# Minibinder variants against a SnoaL-like domain-containing protein

The binder covered a largely nonpolar surface of a SnoaL-like domain-containing protein, formed by several strands, a short loop, the end of a helix and a proline-containing tail. The starting design was a 67-residue minibinder that met this surface mainly with its first and third helices and its N-terminal loop. All structures and outcomes here were computed, and none was tested experimentally.

Target sequence: MTAESDLPSRADVGALLDRYLLDLDAGSLDEAWARSLFTEDAVVEFPVGRHEGVPGLAAFHRTALAKFARTQHLNSPAAVDLYGDRARLRANLVSTQVLPGGSLFTTGTRAEGLASRTAHGWRLRRLSFHLIWSTGSPHPA

Starting binder, the first lead: SNYIEDSNLPFDERMRVLRKYGRELKRAVDNGDSDAAIEDIARRTEAAGVSRFLLYLYFLAVVAREP

Here is the predicted structure of the unmutated complex.
């Protein structure tokens, strides 16, 4: 039952994705950031990249983002299903990457995640992005 | 815009395919090969079970920025 007692947990779980995406674009990703959002054993999977565990997770993200001059990640509100101290979340995501030469490409993905309640609050245990569409091609603009 | 479906290959196999055809695509682009050559690489990627659009994403995000 989606009772009023579930609303704070649903909001907290949804906020994990919101914070994650805003932080990607802000570019200040370090070990403290990773531990504030993820469980120690977390797995993050992009369409063309994957990382397991919090050690090295921030560097994984910085390396991926360093290929672009800028990014902007926009998400739908997350649909959150609670199962006690665990949750699933799903959201649509549109992100735009600005290449060093100034051209853009945009991707649409479906974000799917699992979260767990820890002693320090909710954390992501898994976060996966599945490509739906993109505008990029191998030809220079 | 381009439309794709999720690949049904496991991540490791998907990456194996992407690395193979990503290298071919980089060589073709670096050599200035024809659009037909690029299309052939895309079709072969699809025959291996990976969307050409995932190949293009891999190229733009990973491969094109290699030396």
């Amino acid at each position: 039952m989606t009772a009023e007692s579930d609303l704070p947990s649903r909001a907290d779980v949804g906020a994990l994705l919101d914070r994650y995406l805003l932080d990607l674009d802000a570019g200040s990703l370090d070990e403290a950031w990773a531990r504030s959002l993820f469980t120690e054993d977390a797995v993050v999977e992009f369409p063309v990249g994957r990382h397991e565990g919090v050690p090295g997770l921030a560097a994984f993200h910085r390396t991926a983002l360093a290929k672009f001059a800028r990014t902007q990640h926009l998400n739908s509100p997350a649909a959150v299903d609670l199962y006690g101290d665990r949750a699933r979340l799903r959201a649509n995501l549109v992100s735009t990457q600005v290449l060093p030469g100034g051209s853009l490409f945009t991707t649409g993905t479906r974000a799917e995640g699992l979260a767990s309640r820890t002693a320090h609050g909710w954390r992501l245990r898994r976060l996966s992005f599945h490509l739906i569409w993109s505008t990029g091609s191998p030809h220079p603009a | 815009s381009n439309y794709i479906e999720d690949s049904n290959l496991p991540f490791d196999e998907r990456m194996r395919v992407l690395r193979k055809y990503g290298r071919e695509l980089k060589r073709a682009v670096d050599n200035g090969d024809s659009d037909a050559a690029i299309e052939d690489i895309a079709r072969r990627t699809e025959a291996a079970g990976v969307s050409r659009f995932l190949l293009y994403l891999y190229f733009l995000a990973v491969v094109a920025r290699e030396p």

1. L57I and A61Q together left the modelled interface about as good as before. In the binder's third helix, Leu57 had rested on target Pro47, Phe105 and Leu131, whereas Ile57 met Val48 and Phe105. Ala61 had only grazed target Lys67 and Phe68; the longer Gln61 reached Phe68 and Ala64, hydrogen bonding to the latter's backbone. Gains and losses seemed to cancel, and neither mutation was kept.

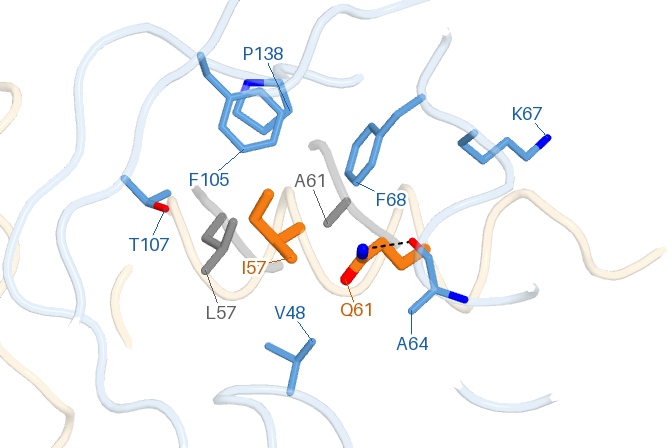
L57I and A61Q are shown with old side chains gray, new ones orange and target residues, including Val48, Ala64, Phe68 and Phe105, blue. Dashes in these pictures mark polar contacts in a single prediction; some don't hold up in repeat predictions, and the text doesn't count them.

2. F11A was expected to hurt greatly. Phe11, in the binder's first helix, had lain across target Glu45, Val48, Gly49 and Arg50. With alanine the binder could not be placed reliably, probably because a methyl group could not cover the surface that the ring had.

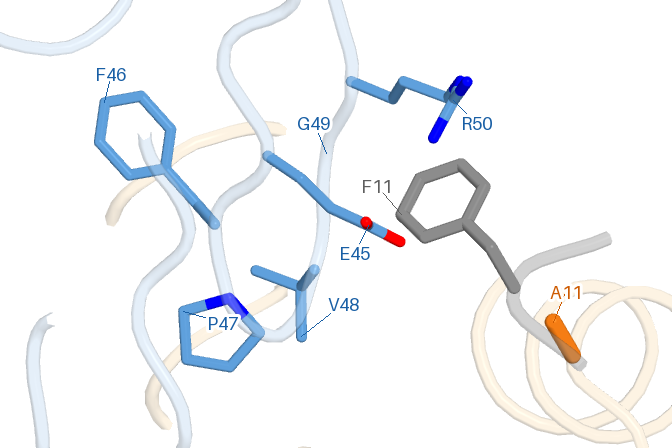
F11A is shown beside the target stretch from Glu45 to Arg50.

3. With S1E and L18R, the modelled interface deteriorated sharply. The binder's terminal Ser1 had made no lasting contact, and Leu18 in its first helix had only brushed target Val48. No dependable binding mode emerged. A charge near that nonpolar valine was a plausible cause, but the mutations were not tested separately.

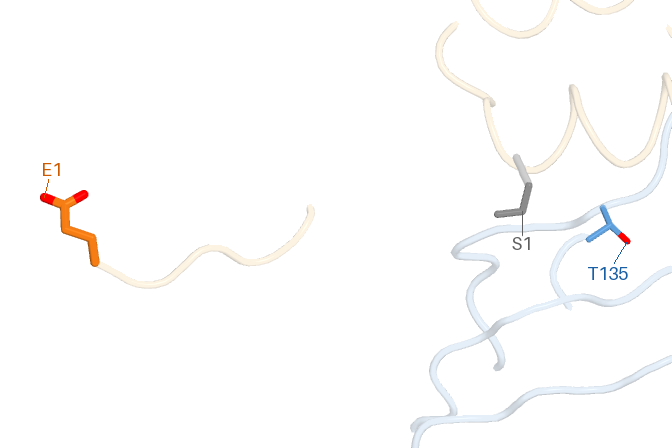
S1E is shown near target Thr135, with the variant laid onto the lead's pose.

4. F59I made no appreciable difference. Phe59, in the binder's third helix, had leaned on target Pro138, while Ile59 found no stable partner. The binder shifted, and its Tyr3 and Glu5 formed backbone hydrogen bonds with target Ser134 and Ile132, perhaps offsetting the loss. The starting design remained the current lead.

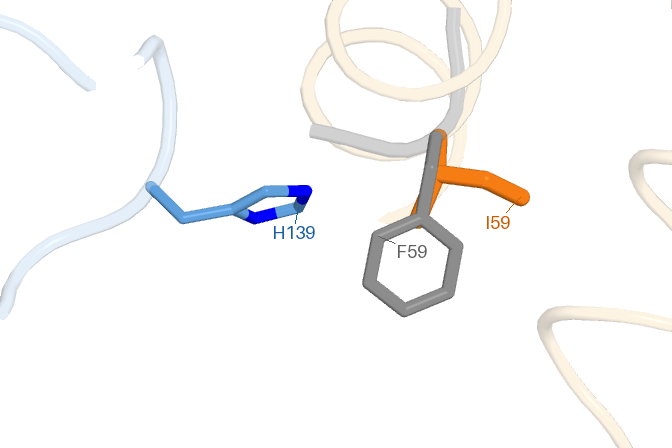
F59I is shown near target His139, with the old binder laid onto the new pose.

5. F11K caused a large deterioration in the modelled interface. The binder lost the ring that had covered target Gly49 and its neighbours, and its placement became uncertain. Lysine might in principle have paired with target Glu45, but a flexible, charged chain was apparently no substitute for a flat aromatic face.

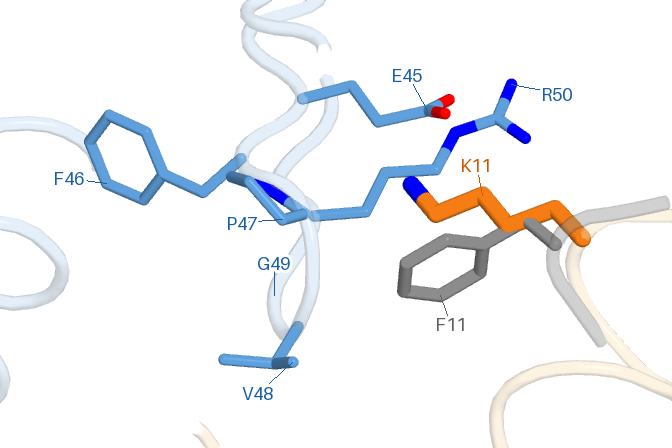
F11K is shown by target Glu45, Gly49 and Arg50, with the variant laid onto the lead's pose.

6. Combining L18E with L54M was expected to hurt badly. Binder Leu18 had sat at the edge of target Val48, and Leu54, in the third helix, against Pro47 and Leu131. The variant had no convincing docked position. As in design 3, a charge at position 18 may have been unwelcome, although methionine could have shared the blame.

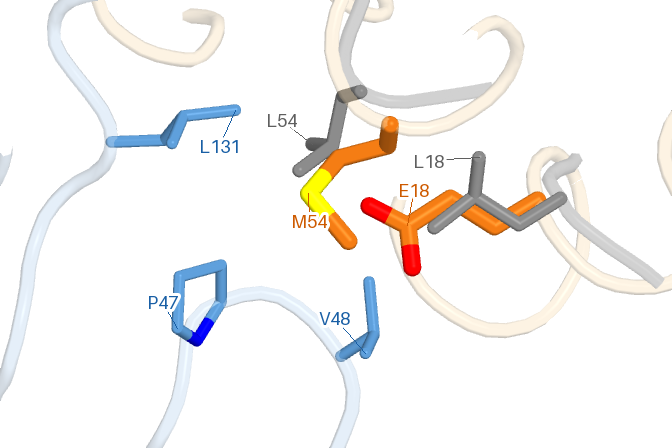
L18E and L54M are shown by target Pro47, Val48 and Leu131, with the variant laid onto the lead's pose.

7. I4F was essentially neutral and was not carried forward. In the binder's N-terminal loop, Ile4 had pressed against target Leu131; Phe4 instead made a backbone-to-backbone hydrogen bond with Ile132. Such a bond needs no particular side chain, so the ring seemed to add little.

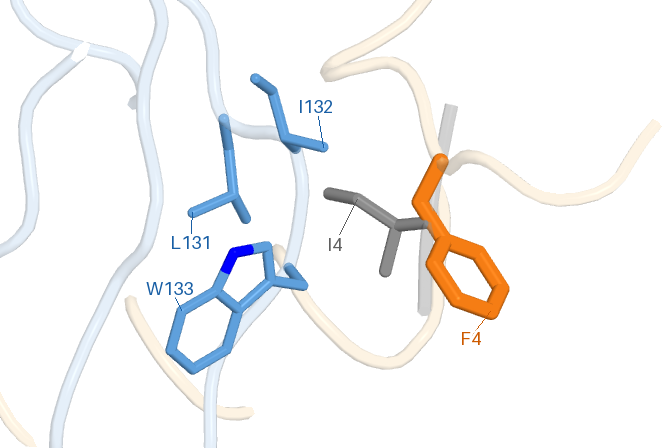
I4F is shown alongside target Leu131, Ile132 and Trp133.

8. A61L improved the modelled interface greatly. Near the end of the binder's third helix, alanine had scarcely reached target Lys67 and Phe68, while leucine settled against both and against Ala64. It probably filled a nonpolar space better than the polar glutamine of design 1. The binder also shifted, bringing its Tyr3, Asp6 and Leu18 onto target Trp133, Leu131 and Val48, respectively, while its Arg14 lost a salt bridge to Glu45. This design became the current lead.

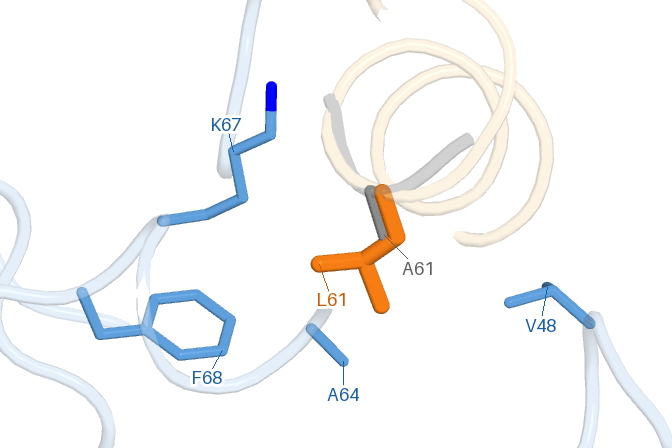
A61L is shown among target Ala64, Lys67 and Phe68, with the old binder laid onto the new pose.

9. D6L with Y58H was expected to hurt severely. Binder Asp6 had touched target Leu131, and Tyr58, in the third helix, had covered Val48; afterwards no trustworthy arrangement was found. The smaller, more polar histidine may have suited the valine poorly, but its effect could not be separated from that of the loop mutation.

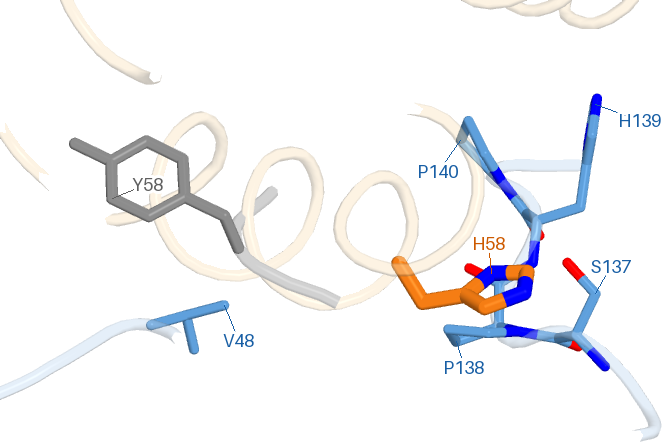
Y58H is shown with target Val48 and Ser137 to Pro140, with the variant laid onto the lead's pose.

10. After F59W and R65D, the modelled interface improved, and both mutations entered the current lead. Binder Phe59 had rested on target Pro140, whereas Trp59 held no consistent contact in this design. In the binder's C-terminal loop, Arg65 had lain against target Thr63, and Asp65 formed a salt bridge with Lys67. Turning a positive charge negative near that lysine was the likelier source of the gain, though this pair alone could not establish it.

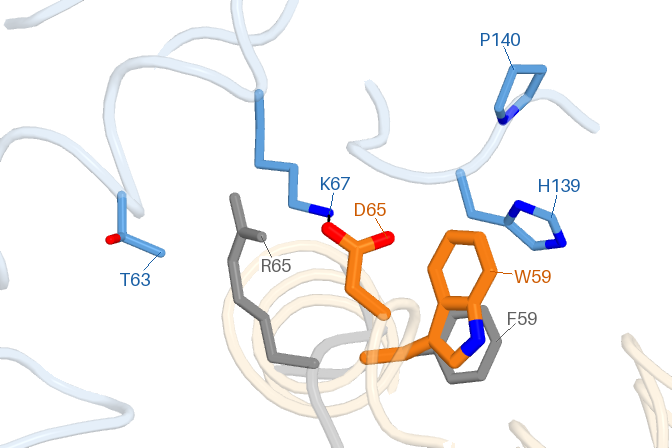
F59W and R65D are shown with target Thr63, Lys67, His139 and Pro140.

11. F53L was expected neither to help nor to hurt, and was left out. Phe53, in the binder's third helix, had spanned target Phe105, Thr107, Leu131, Ser134 and Pro138. Leucine gave up Thr107 and Pro138 but held the rest, suggesting that a smaller hydrophobic group was sufficient there.

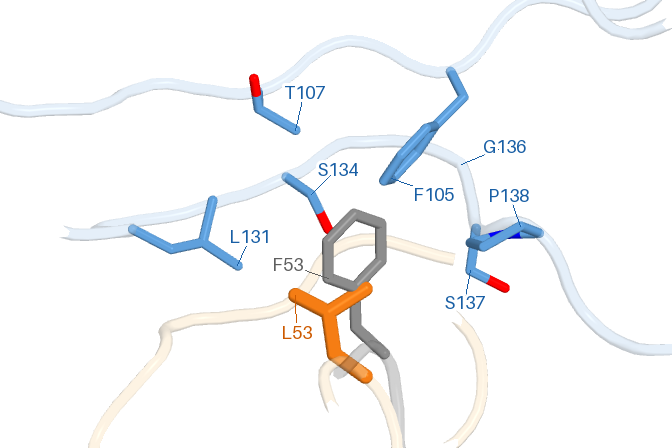
F53L is shown against target Phe105, Thr107, Leu131, Ser134 and Pro138.

12. N2E and L60E made the modelled interface deteriorate markedly. Binder position 2 skimmed target Ser134 and Thr135 both before and after. Leu60, in the third helix, had nestled against target Lys67 and Phe68, but Glu60 lay by Pro138 and His139, and neighbouring Leu61 lost touch with target Ala64. These changes pointed to lost hydrophobic packing around position 60 as the probable cause.

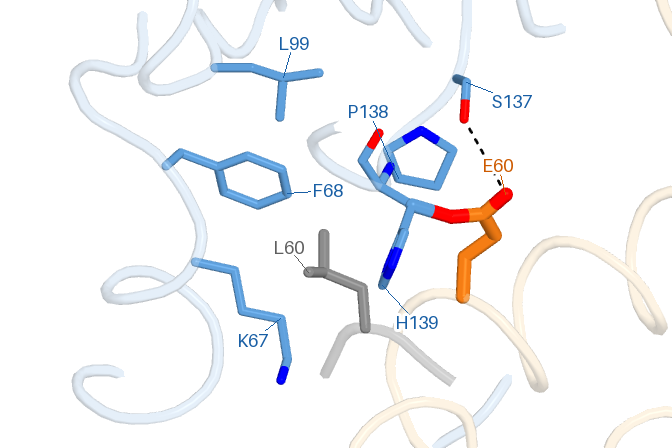
L60E is shown with target Lys67, Phe68, Pro138 and His139.

13. I4S together with D6S was expected to help, and both joined the current lead. Binder Ile4 had made only glancing contact with target Ile132 to Ser134, whereas Ser4 paired backbone to backbone with Ser134. Ser6 retained Asp6's contact with target Leu131, hydrogen bonded to its backbone, and both touched Ile132 and paired with its main chain. Binder Asn2 also gained a hydrogen bond to target Thr135. The small side chains may have let the loop lie along the target strand like an added strand.

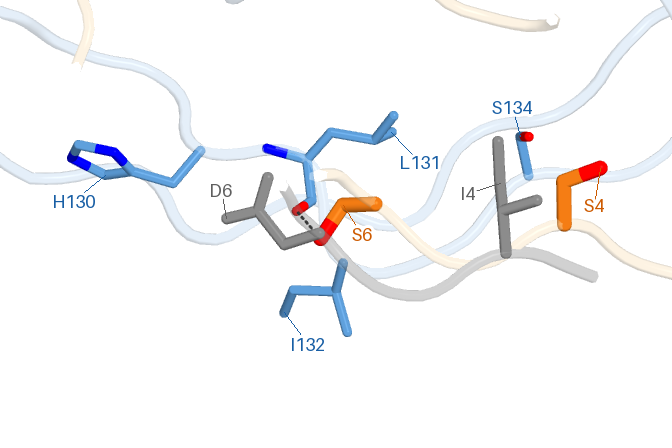
I4S and D6S are shown along target Leu131, Ile132 and Ser134.

14. R14L and Y56L brought a steep deterioration in the modelled interface. Arg14, in the binder's first helix, had hydrogen bonded to the backbone of target Pro47, and Tyr56, in the third, had lain on Pro138, His139 and Pro140. The variant could not be positioned with confidence. Leucine offered neither arginine's hydrogen bond donors nor tyrosine's broad ring, and either loss could have mattered.

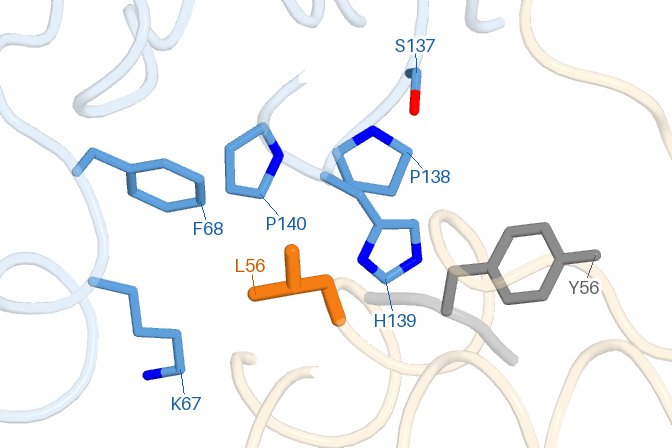
Y56L is shown beside target Pro138, His139 and Pro140.

15. F11Y with Y56N came out about level with the current lead, which was retained. Binder Tyr11 preserved the ring's contacts with target Glu45, Gly49 and Arg50 and added a hydrogen bond to the Arg50 backbone. Binder Asn56 still met target Pro138 and His139 but no longer Pro140. That Tyr56 could be replaced hinted that Arg14 was the costlier loss in design 14, although Tyr11 might have masked a penalty here.

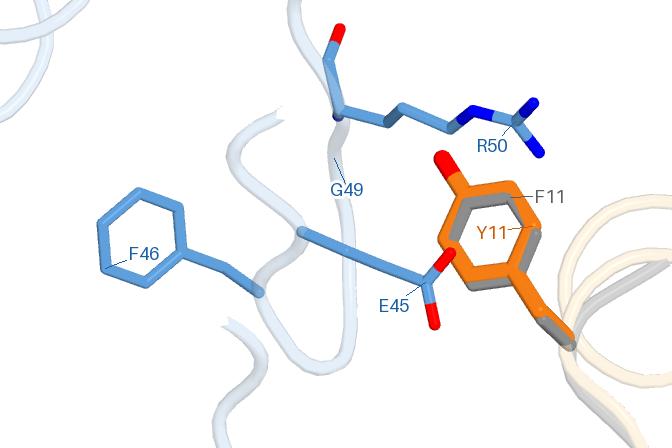
F11Y is shown over target Glu45, Gly49 and Arg50.

16. F11V and L54Y were expected to hurt. Unlike phenylalanine, binder Val11 had no persistent hold on the target, and adjacent Asp12 lost its salt bridge to target Arg50. Binder Tyr54 stayed on target Leu131 but exchanged Val48 for Pro47. The result fitted a need for a ring at position 11, though the bulkier Tyr54 may have contributed.

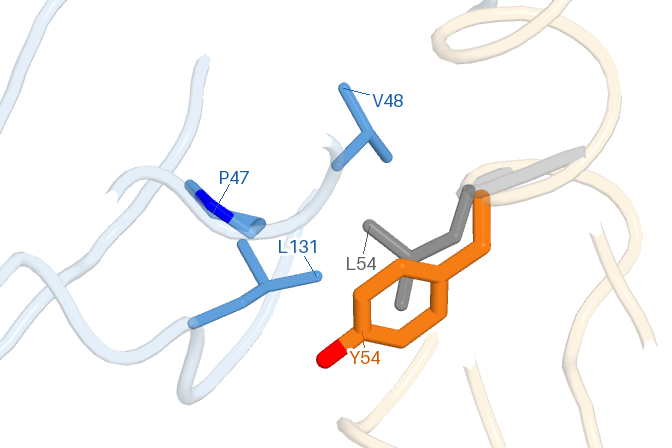
L54Y is shown with target Pro47, Val48 and Leu131.

17. With D65Y alone, the modelled interface deteriorated. Binder Tyr65 still touched target Lys67 but could not form aspartate's salt bridge, and a new hydrogen bond from the backbone of binder Leu61 to that lysine apparently did not compensate. This supported a role for the negative charge, and Asp65 stayed.

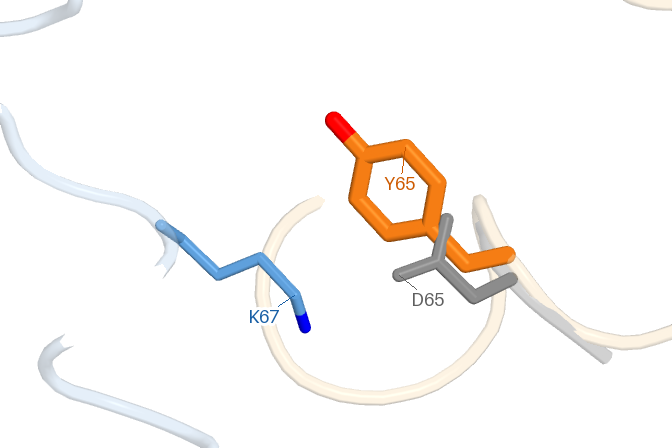
D65Y is shown next to target Lys67.

The best overall was design 13, carrying I4S, D6S, F59W, A61L and R65D. Its interface was confidently predicted and was greatly improved over that modelled for the starting binder.

Final sequence: SNYSESSNLPFDERMRVLRKYGRELKRAVDNGDSDAAIEDIARRTEAAGVSRFLLYLYWLLVVADEP

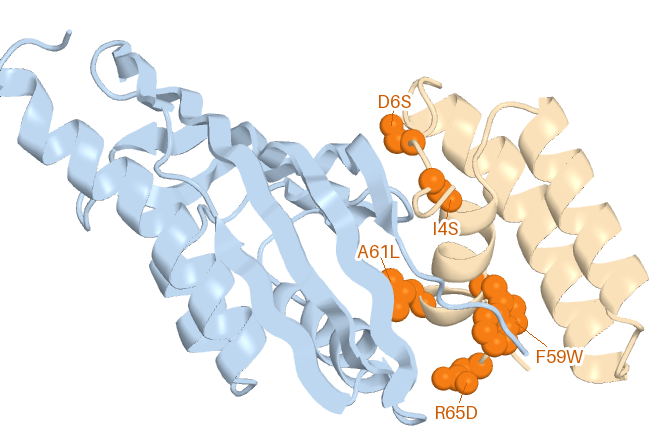
The whole final complex is shown with the target pale blue, the binder pale orange and side chains that differ from the start as orange spheres.

The predictions favored an aromatic ring at binder position 11, over target Glu45, Gly49 and Arg50, and leucine at 61, against target Ala64, Lys67 and Phe68. They also favored aspartate at 65 opposite target Lys67 and, on the evidence of paired mutations, leucine at 60 and serines at 4 and 6 along the target strand from Leu131 to Ser134. Binder positions 53 and 59 tolerated other hydrophobic residues. The main thing to avoid was a small or charged residue at binder position 11. Less certainly, because each came with another mutation, the predictions also argued against charges at 18 or 60 and against giving up the binder's Arg14 or Tyr58, which met target Pro47 and Val48.